The surface this antibody covers is a stretch of beta strands and the helices beside them, on a putative quinol monooxygenase from Altererythrobacter.

Here is the target: MIIVMGYIGLPAAEQDKAMEAISALVSATRQEVGCISYSFARDLLDPDIVRISEEWASEDALKAHGQQPHMAEFGKVAATLGITARALNRYVAGDGVPI

And here is the starting Fv: VH: QVQLQESGPGLVKPSETLSLTCTVSGGSISGLLVTWIRQPPGKGLEWIGYIVSSGSTEYNPSLKSRVTISVDTSKSQFSLKLSSVTAADTAVYYCATIRRDRWFSDGSADVWGHGTTVTVSS VL: DIQMTQSPSSVSASVGDRVTITCRASQGIFFDLAWYQQKPGKAPKLLIYAAKNLQSGVPSRFSGSGSGTDFTLTISSLQPEDFATYYCQQSYMGTFTFGQGTKVEIK

The predicted pose of the binder on its target:
């Protein structure tokens, strides 16, 4: 299983502008084969940070995600946004165990 | 800051295996992401692959069938093996670290070794 | 497979000139692009990461711009030490491709 986690810096006004595009991206991504979970969330203590959390069944599923049309479409919108930071990493993980 | 040094045989015969070592000094290899890149004489740069110090790898699809990258954490060393070499594999071989910054994580190579020349000739 | 195409292949310029080098990706790569400088007999040196961020120790006359598929490296006022070959490199989704290089020569 692959976990992707991190954040982007996106001023609150830019988040509002991007909401429709983020919704389209997230909805389409959740329908991909091998997508276990996919979320963008506002950081409660830093309003200019959007937290990103993803779970993928395999490296191949994550690679296929990068080539999807909805990723390309979101890329066009992202080019118009004032993104101030990006820190995302992927991690190889075993199956989750409830805590 | 870490420093990188490539080493290995400068001459390799056709059909044999090219074997190089990248030695890391001046810091911990924990969490380090190392890439191998080559440059044929008078030509551009070609990515070979990378490895995380934990052992996870990614390879250039054009080389994937012939390449193995590994790590020996006890020696602070990363290794490159390229099998079944031909004259087309003659190049300067570099190891480099992939840049990791808490503000921007990307795939840029920020610290480079000096490079080592490998010639494939009978 | 993401192909990176640089233009021009070479440029002849004088000290003080503004030099612009472009790089085009065969698909959208967001801003996952780096620029390198390489002098003969030396390892490449990182100039720009994530399309527009200046690497520490790199002179401010170097700048990067672009996102998506079209990227530009600009040298605002060319210096004698800037005669070199320049490479772009994409890193989208953890795979790497270099452009073919652009050689900047003294006129």
């Amino acid at each position: 299983m692959i976990i992707v986690m991190g954040y982007i810096g996106l001023p609150a006004a830019e988040q509002d502008k991007a909401m429709e595009a983020i919704s389209a991206l997230v909805s389409a991504t959740r329908q991909e084969v091998g997508c276990i979970s996919y979320s963008f969330a506002r950081d409660l203590l830093d309003p200019d940070i959007v937290r990103i959390s993803e779970e993928w069944a395999s490296e191949d599923a994550l690679k296929a995600h990068g080539q999807q049309p909805h990723m390309a479409e979101f890329g066009k919108v992202a080019a118009t946004l004032g993104i101030t930071a990006r820190a995302l990493n992927r991690y190889v993980a075993g199956d989750g165990v409830p805590i | 800051q870490v420093q990188l040094q490539e080493s290995g045989p400068g001459l390799v015969k056709p059909s044999e295996t090219l074997s190089l070592t990248c030695t890391v000094s001046g810091g911990s290899i924990s969490g380090l992401l190392v890439t191998w890149i080559r440059q044929p004489p008078g030509k551009g740069l070609e990515w070979i692959g990378y490895i995380v110090s934990s052992g996870s790898t990614e390879y250039n699809p054009s080389l994937k069938s012939r390449v193995t990258i590994s790590v020996d954490t006890s020696k602070s060393q990363f290794s490159l093996k390229l099998s079944s070499v031909t004259a087309a594999d003659t190049a300067v071989y570099y190891c480099a670290t992939i840049r990791r910054d808490r503000w921007f994580s990307d795939g840029s190579a920020d610290v480079w070794g000096h490079g080592t020349t490998v010639t494939v000739s009978s | 497979d993401i192909q990176m195409t640089q233009s021009p292949s070479s440029v002849s310029a004088s000290v003080g000139d503004r030099v612009t080098i472009t790089c085009r990706a065969s698909q959208g790569i967001f801003f996952d692009l780096a620029w390198y400088q390489q002098k003969p007999g030396k390892a490449p040196k990182l100039l720009i990461y994530a399309a527009k961020n200046l690497q520490s120790g790199v002179p401010s006359r170097f700048s990067g711009s672009g996102s998506g598929t079209d990227f530009t490296l600009t040298i605002s006022s060319l210096q004698p030490e800037d005669f070199a070959t320049y490479y772009c490199q994409q890193s989208y989704m953890g795979t790497f491709t270099f452009g073919q290089g652009t050689k900047v020569e003294i006129k």

Every verdict on binding comes from computation on predicted structures, with nothing measured. H: and L: mark the antibody's heavy and light chains, each numbered sequentially, and residues without a prefix are the target's. Each round edits the incumbent, our best design so far.

We begin with H: arginine 100 to tryptophan, in the third heavy loop, where the arginine grazes Asn89. This swap is likely a major setback. The model can no longer place the antibody reliably. So faint a contact hardly explains that, though the bulky ring may not fit.

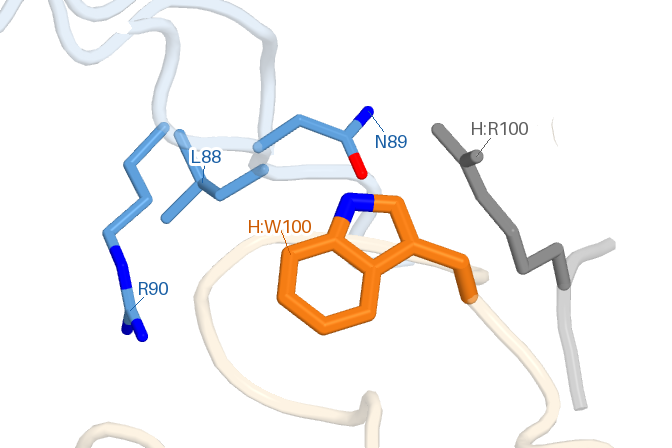
H: arginine 100 to tryptophan, with the old side chain gray, the new one orange, and the target's Leu88, Asn89 and Arg90 blue. Only one of the repeated predictions is pictured each time, with dashes for its possible hydrogen bonds; some don't hold up in repeat predictions, and the text doesn't count them.

Round two takes H: phenylalanine 104, which rests on the strand residue Ala85, to proline. With this swap, predicted affinity will probably fall sharply. No convincing complex forms, perhaps because proline restricts the backbone in a way this version of the loop cannot accommodate.

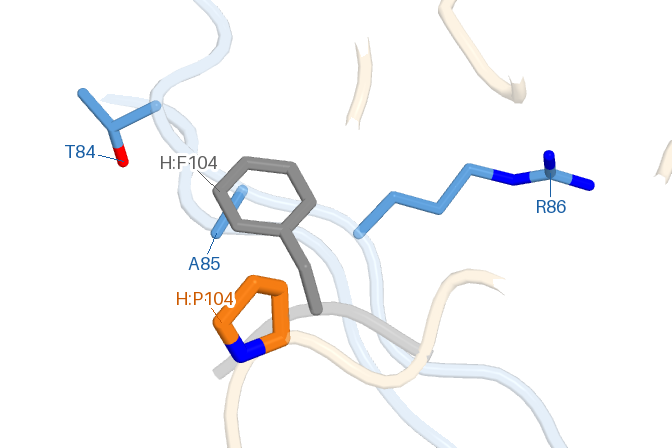
H: phenylalanine 104 to proline, beside Thr84, Ala85 and Arg86.

Round three pairs L: aspartate 32 to arginine with L: tyrosine 92 to valine. The aspartate forms a salt bridge with Arg86, and the tyrosine hydrogen-bonds to the Gly66 backbone. Given these swaps, the model expects greatly diminished binding. Placement becomes uncertain. Two facing arginines could repel, but we cannot separate that from the lost tyrosine.

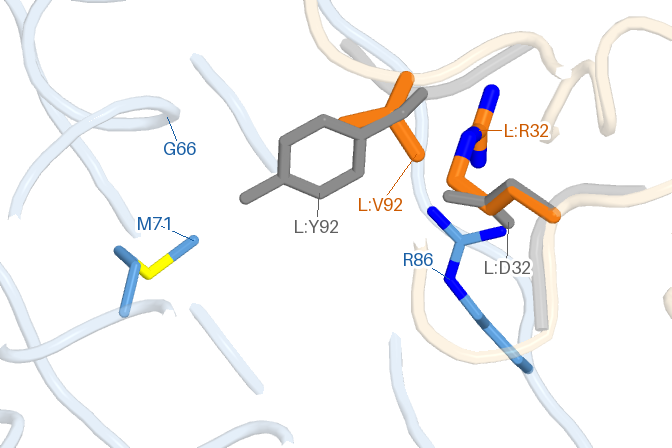
L: aspartate 32 to arginine and L: tyrosine 92 to valine, with Gly66, Met71 and Arg86.

Next comes L: phenylalanine 31 to isoleucine, removing a ring that lies against Ile83 and Arg86. Our note on this swap: it improves predicted affinity, and we have a new incumbent. The isoleucine finds no lasting contact, while H:Ser105 gains Ala87 and L:Phe30 loses Phe74. Any benefit seems indirect.

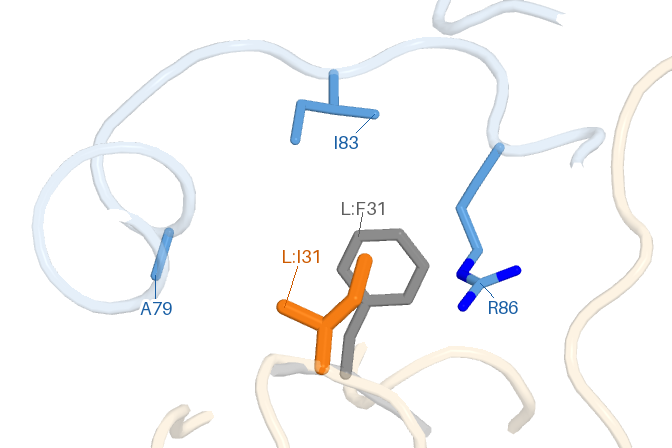
L: phenylalanine 31 to isoleucine, near Ala79, Ile83 and Arg86.

Round five combines H: phenylalanine 104 to tyrosine, L: phenylalanine 30 to threonine, L: isoleucine 31 to phenylalanine and L: methionine 93 to leucine. H:Phe104 covers Thr84 through Arg86, L:Phe30 meets Ala78 and Ile83, and L:Met93 meets Leu62 and Gly66. The set is likely a severe setback. No dependable arrangement emerges, possibly for want of hydrophobic packing.

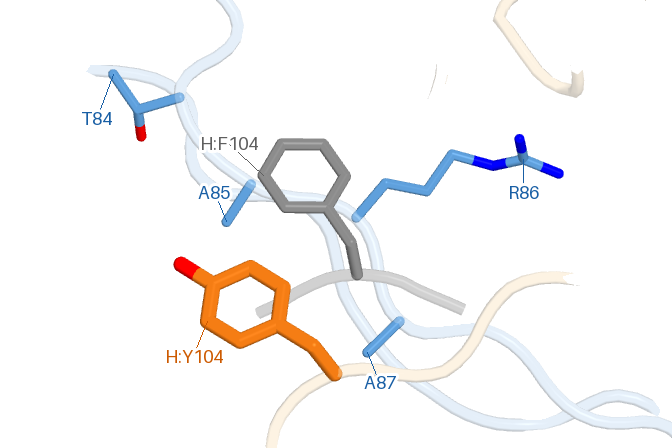
H: phenylalanine 104 to tyrosine, alongside Thr84 through Ala87.

Round six brings H: tryptophan 103 to leucine and L: tyrosine 92 to phenylalanine. The tryptophan bonds backbone to backbone with Arg86, and the tyrosine holds Gly66. With both swaps, modelled affinity will probably increase, so both carry forward. The antibody shifts: H:Leu103 keeps the backbone bond and adds Ala85, L:Phe92 moves to Met71, and L:Phe30 picks up Phe74 and Arg86. Better nonpolar packing may be the shared benefit.

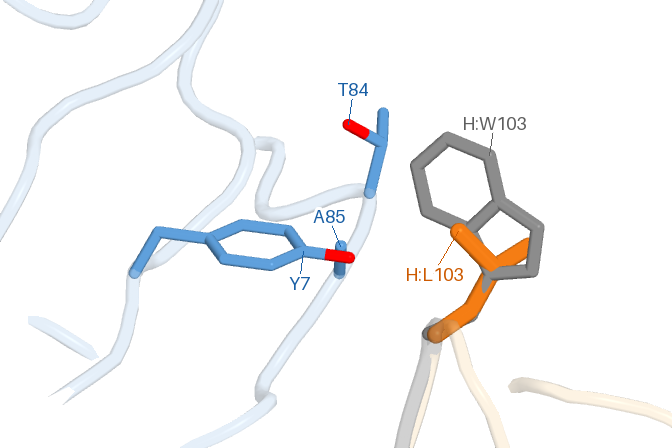
H: tryptophan 103 to leucine, near Tyr7, Thr84 and Ala85.

Round seven tries H: phenylalanine 104 to proline on this incumbent, where the ring spans Thr84 through Arg86. Given that swap, the model expects diminished binding. Proline now sits against Gly6, Tyr7, Ala87 and Asn89, which apparently does not repay the loss of the ring in this setting.

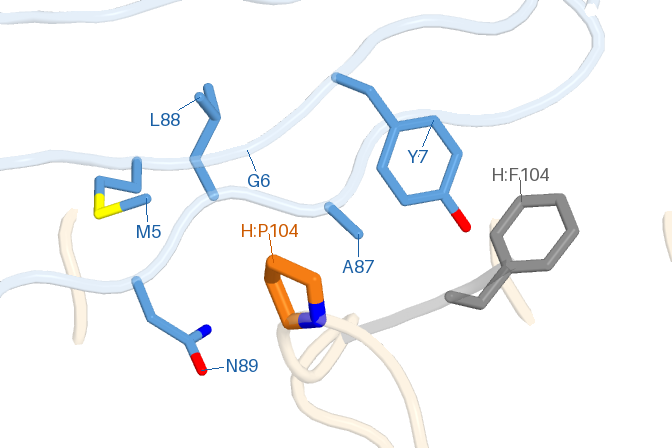
H: phenylalanine 104 to proline, with Gly6, Tyr7, Ala87 and Asn89.

In round eight we have H: leucine 103 to isoleucine and L: phenylalanine 30 to isoleucine. The leucine touches Ala85, and the ring nestles among Phe74, Ala78, Ile83 and Arg86. The note here: predicted affinity weakens greatly. H:Ile103 keeps only the backbone bond to Arg86, and L:Ile30 reaches only Gly75. Both remain hydrophobic, which suggests that shape matters too.

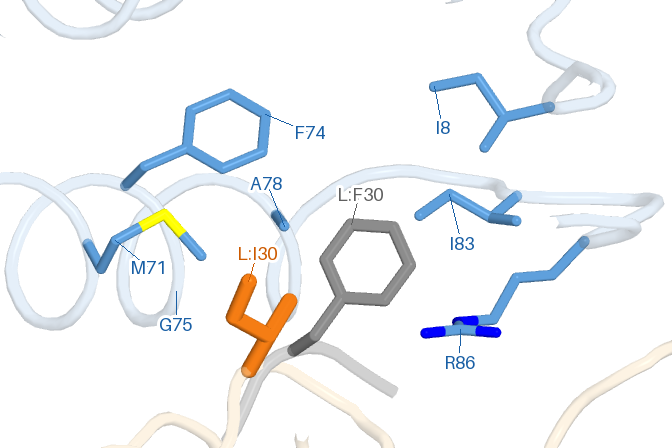
L: phenylalanine 30 to isoleucine, among Phe74, Gly75, Ala78, Ile83 and Arg86.

Round nine joins H: aspartate 106 to glutamine with L: isoleucine 31 to phenylalanine. The aspartate skims Arg86, and the isoleucine by now leans on Ile83 and Arg86. This pair is likely a large step backward. The model finds no trustworthy fit. Round four casts suspicion on the ring, though removing a negative charge near Arg86 could contribute.

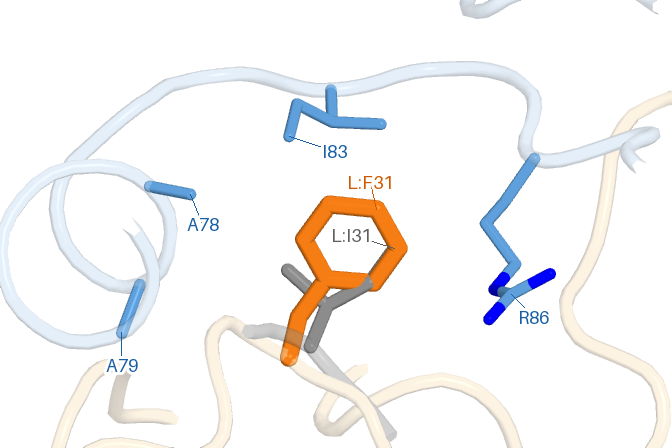
L: isoleucine 31 to phenylalanine, beside Ala78, Ala79, Ile83 and Arg86.

Round ten changes only H: leucine 103, on Ala85, to arginine. In that event, computed affinity will probably drop steeply. The backbone bond to Arg86 survives and L:Met93 gains a backbone hydrogen bond to Arg90, but the Ala85 packing disappears, which may be the cost.

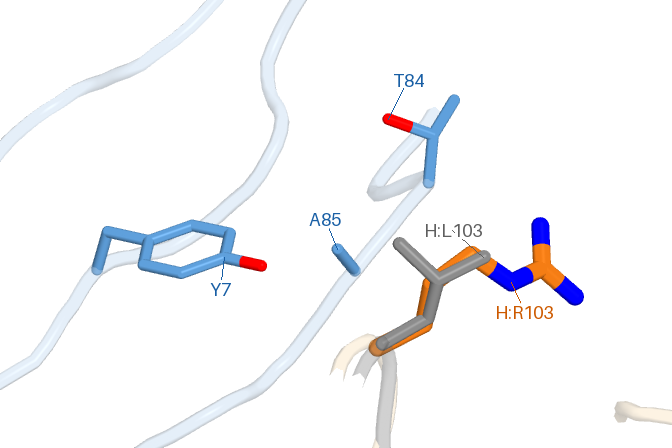
H: leucine 103 to arginine, near Tyr7, Thr84 and Ala85.

Then we take H: leucine 103 to phenylalanine and H: aspartate 106 to glutamine, replacing side chains at Ala85 and near Arg86. Given this pair, the model expects much poorer binding. There is no reliable structure to inspect. The glutamine is shared with round nine, but neither round isolates it.

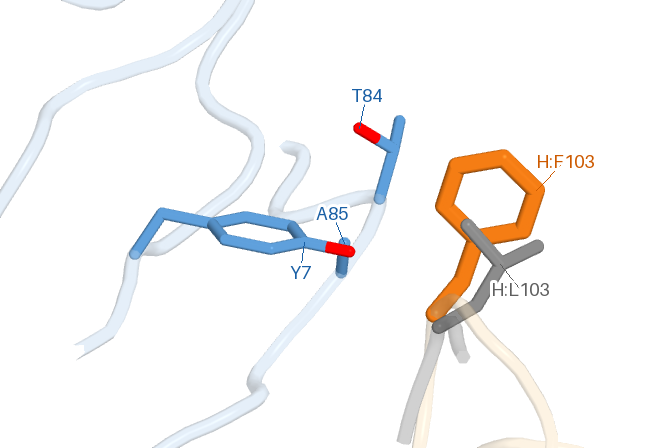
H: leucine 103 to phenylalanine, with Tyr7, Thr84 and Ala85.

Round twelve makes L: isoleucine 31 to leucine and L: phenylalanine 92 to tyrosine. The first sits on Ile83 and Arg86, the second on Met71. Our note on these: they strongly weaken expected affinity. The antibody moves, L:Leu31 retains only Ile83, and L:Tyr92 returns to Gly66 without its hydrogen bond. It may be giving up packing for little return.

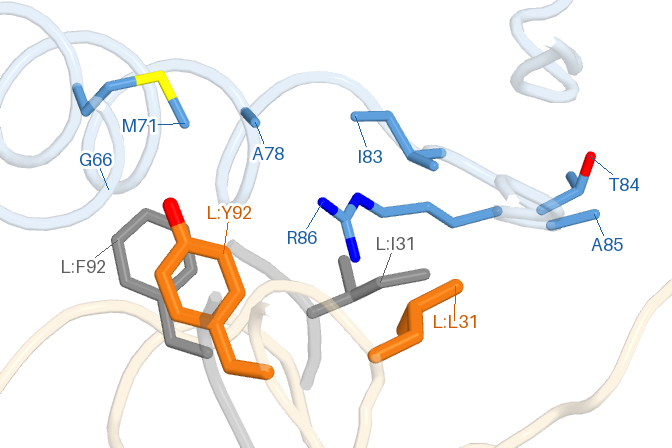
L: isoleucine 31 to leucine and L: phenylalanine 92 to tyrosine, with Gly66, Met71, Ile83 and Arg86.

Round thirteen combines H: phenylalanine 104 to glutamate, L: phenylalanine 30 to leucine, L: aspartate 32 to glycine and L: methionine 93 to leucine. The first three all engage Arg86, while the methionine lies on Gly66 and Met71. Together they are likely a heavy setback. The complex loses definition, plausibly because the rings and the salt bridge go at once.

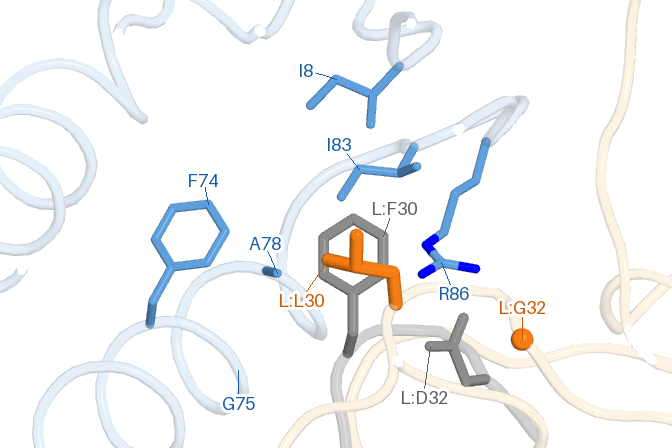
L: phenylalanine 30 to leucine and L: aspartate 32 to glycine, near Phe74, Ala78, Ile83 and Arg86.

In round fourteen, H: arginine 100, H: arginine 102 and L: isoleucine 29 all go to glutamate, and L: phenylalanine 30 to lysine. The arginine residues hydrogen-bond to Asn89 and Tyr7 respectively, the isoleucine brushes Gly75, and the ring fills the patch around Phe74. With these swaps, predicted affinity will probably plunge. No clear placement remains, and charges on a nonpolar patch are one possible cause.

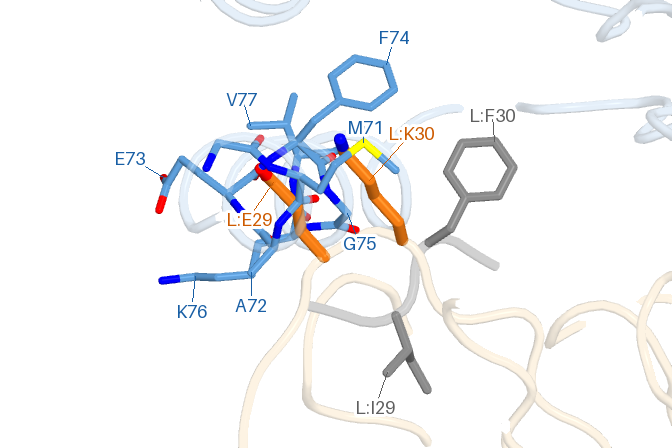
L: phenylalanine 30 to lysine and L: isoleucine 29 to glutamate, by Met71, Phe74 and Gly75.

Round fifteen is L: isoleucine 29 to phenylalanine, at that glancing contact with Gly75. Given this swap, the model expects far weaker binding. It cannot settle on a complex. The contacts don't explain why, although a larger residue might distort the first light loop.

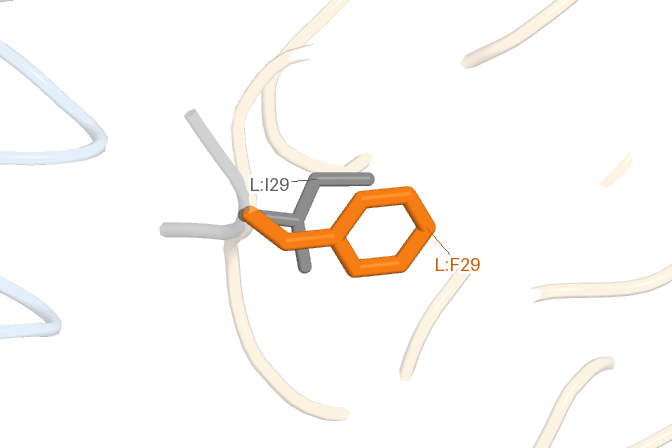
L: isoleucine 29 to phenylalanine, with no target residue near enough to draw.

Round sixteen brings H: valine 52 to threonine, H: leucine 103 to arginine, H: phenylalanine 104 to proline and L: phenylalanine 92 to tyrosine. The valine has no stable target contact, the next two lie along the Ala85 strand, and L:Phe92 meets Met71. The note on this set: it improves predicted affinity, and becomes the incumbent.

The antibody repositions. H:Pro104 fits against Gly6, Tyr7, Ala87 and Asn89, and L:Tyr92 regains its hydrogen bond to Gly66. H:Arg103 only grazes Tyr7, and H:Thr52 finds no steady partner. Three of these swaps appeared in losing designs, so they seem to depend on context. Perhaps Ala85 packing matters less once proline sits elsewhere, but no single swap can take the credit.

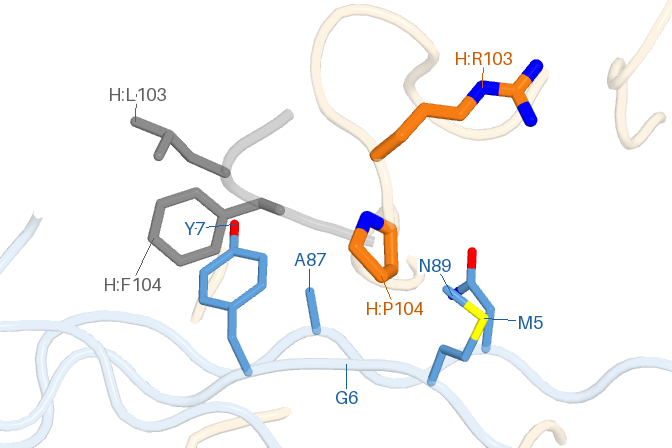
H: phenylalanine 104 to proline and H: leucine 103 to arginine, with Gly6, Tyr7, Ala87 and Asn89.

Round seventeen makes H: tyrosine 50 to valine, H: threonine 57 to aspartate, H: aspartate 106 to glutamate and L: phenylalanine 30 to glutamate. The first two skim Arg90, the third skims Arg86 and Ala87, and the ring contacts Met71, Phe74, Gly75, Ala78 and Arg86. This is likely a serious setback. The fit becomes uncertain, conceivably because a carboxylate suits that largely hydrophobic patch poorly.

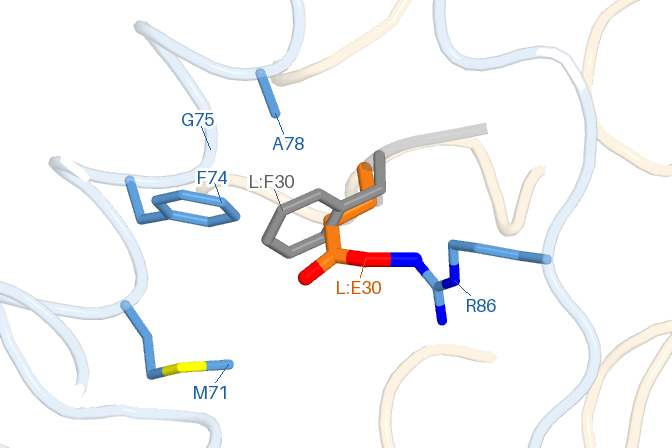
L: phenylalanine 30 to glutamate, among Met71, Phe74, Gly75, Ala78 and Arg86.

The best design, then, comes from round sixteen, and is predicted to bind far better than the start. It carries H:Thr52, H:Arg103, H:Pro104 and L:Ile31, with L:Tyr92 restored.

Here is its sequence: VH: QVQLQESGPGLVKPSETLSLTCTVSGGSISGLLVTWIRQPPGKGLEWIGYITSSGSTEYNPSLKSRVTISVDTSKSQFSLKLSSVTAADTAVYYCATIRRDRRPSDGSADVWGHGTTVTVSS VL: DIQMTQSPSSVSASVGDRVTITCRASQGIFIDLAWYQQKPGKAPKLLIYAAKNLQSGVPSRFSGSGSGTDFTLTISSLQPEDFATYYCQQSYMGTFTFGQGTKVEIK

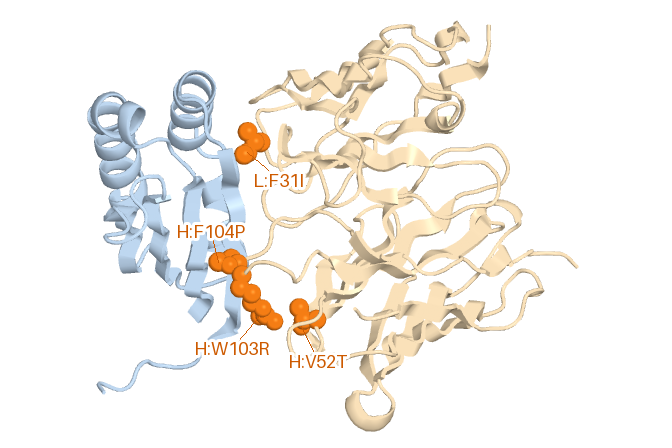
The whole final complex, with the target pale blue, the antibody pale orange, and side chains that differ from the start as orange spheres.

So what does this target want? The predictions favor an aromatic ring, L:Phe30, against the helix around Phe74, a branched aliphatic L:Ile31 by Ile83, and an acidic L:Asp32 paired with Arg86. Around Gly66, they favor L:Met93 for packing and, in the final arrangement, L:Tyr92 for its hydrogen bond. On the strands, compact H:Pro104 lies by Gly6 and Tyr7, H:Ser105 bonds to Asn89, and H:Glu58 forms a salt bridge with Arg90.

They argue against rings at L: positions 29 and 31 and tryptophan at H: position 100. They also disfavor replacing L:Phe30 or L:Asp32, although that evidence comes only from combined swaps. And they favor H:Arg103 and H:Pro104 only as part of a set, since either one introduced alone lowers predicted affinity.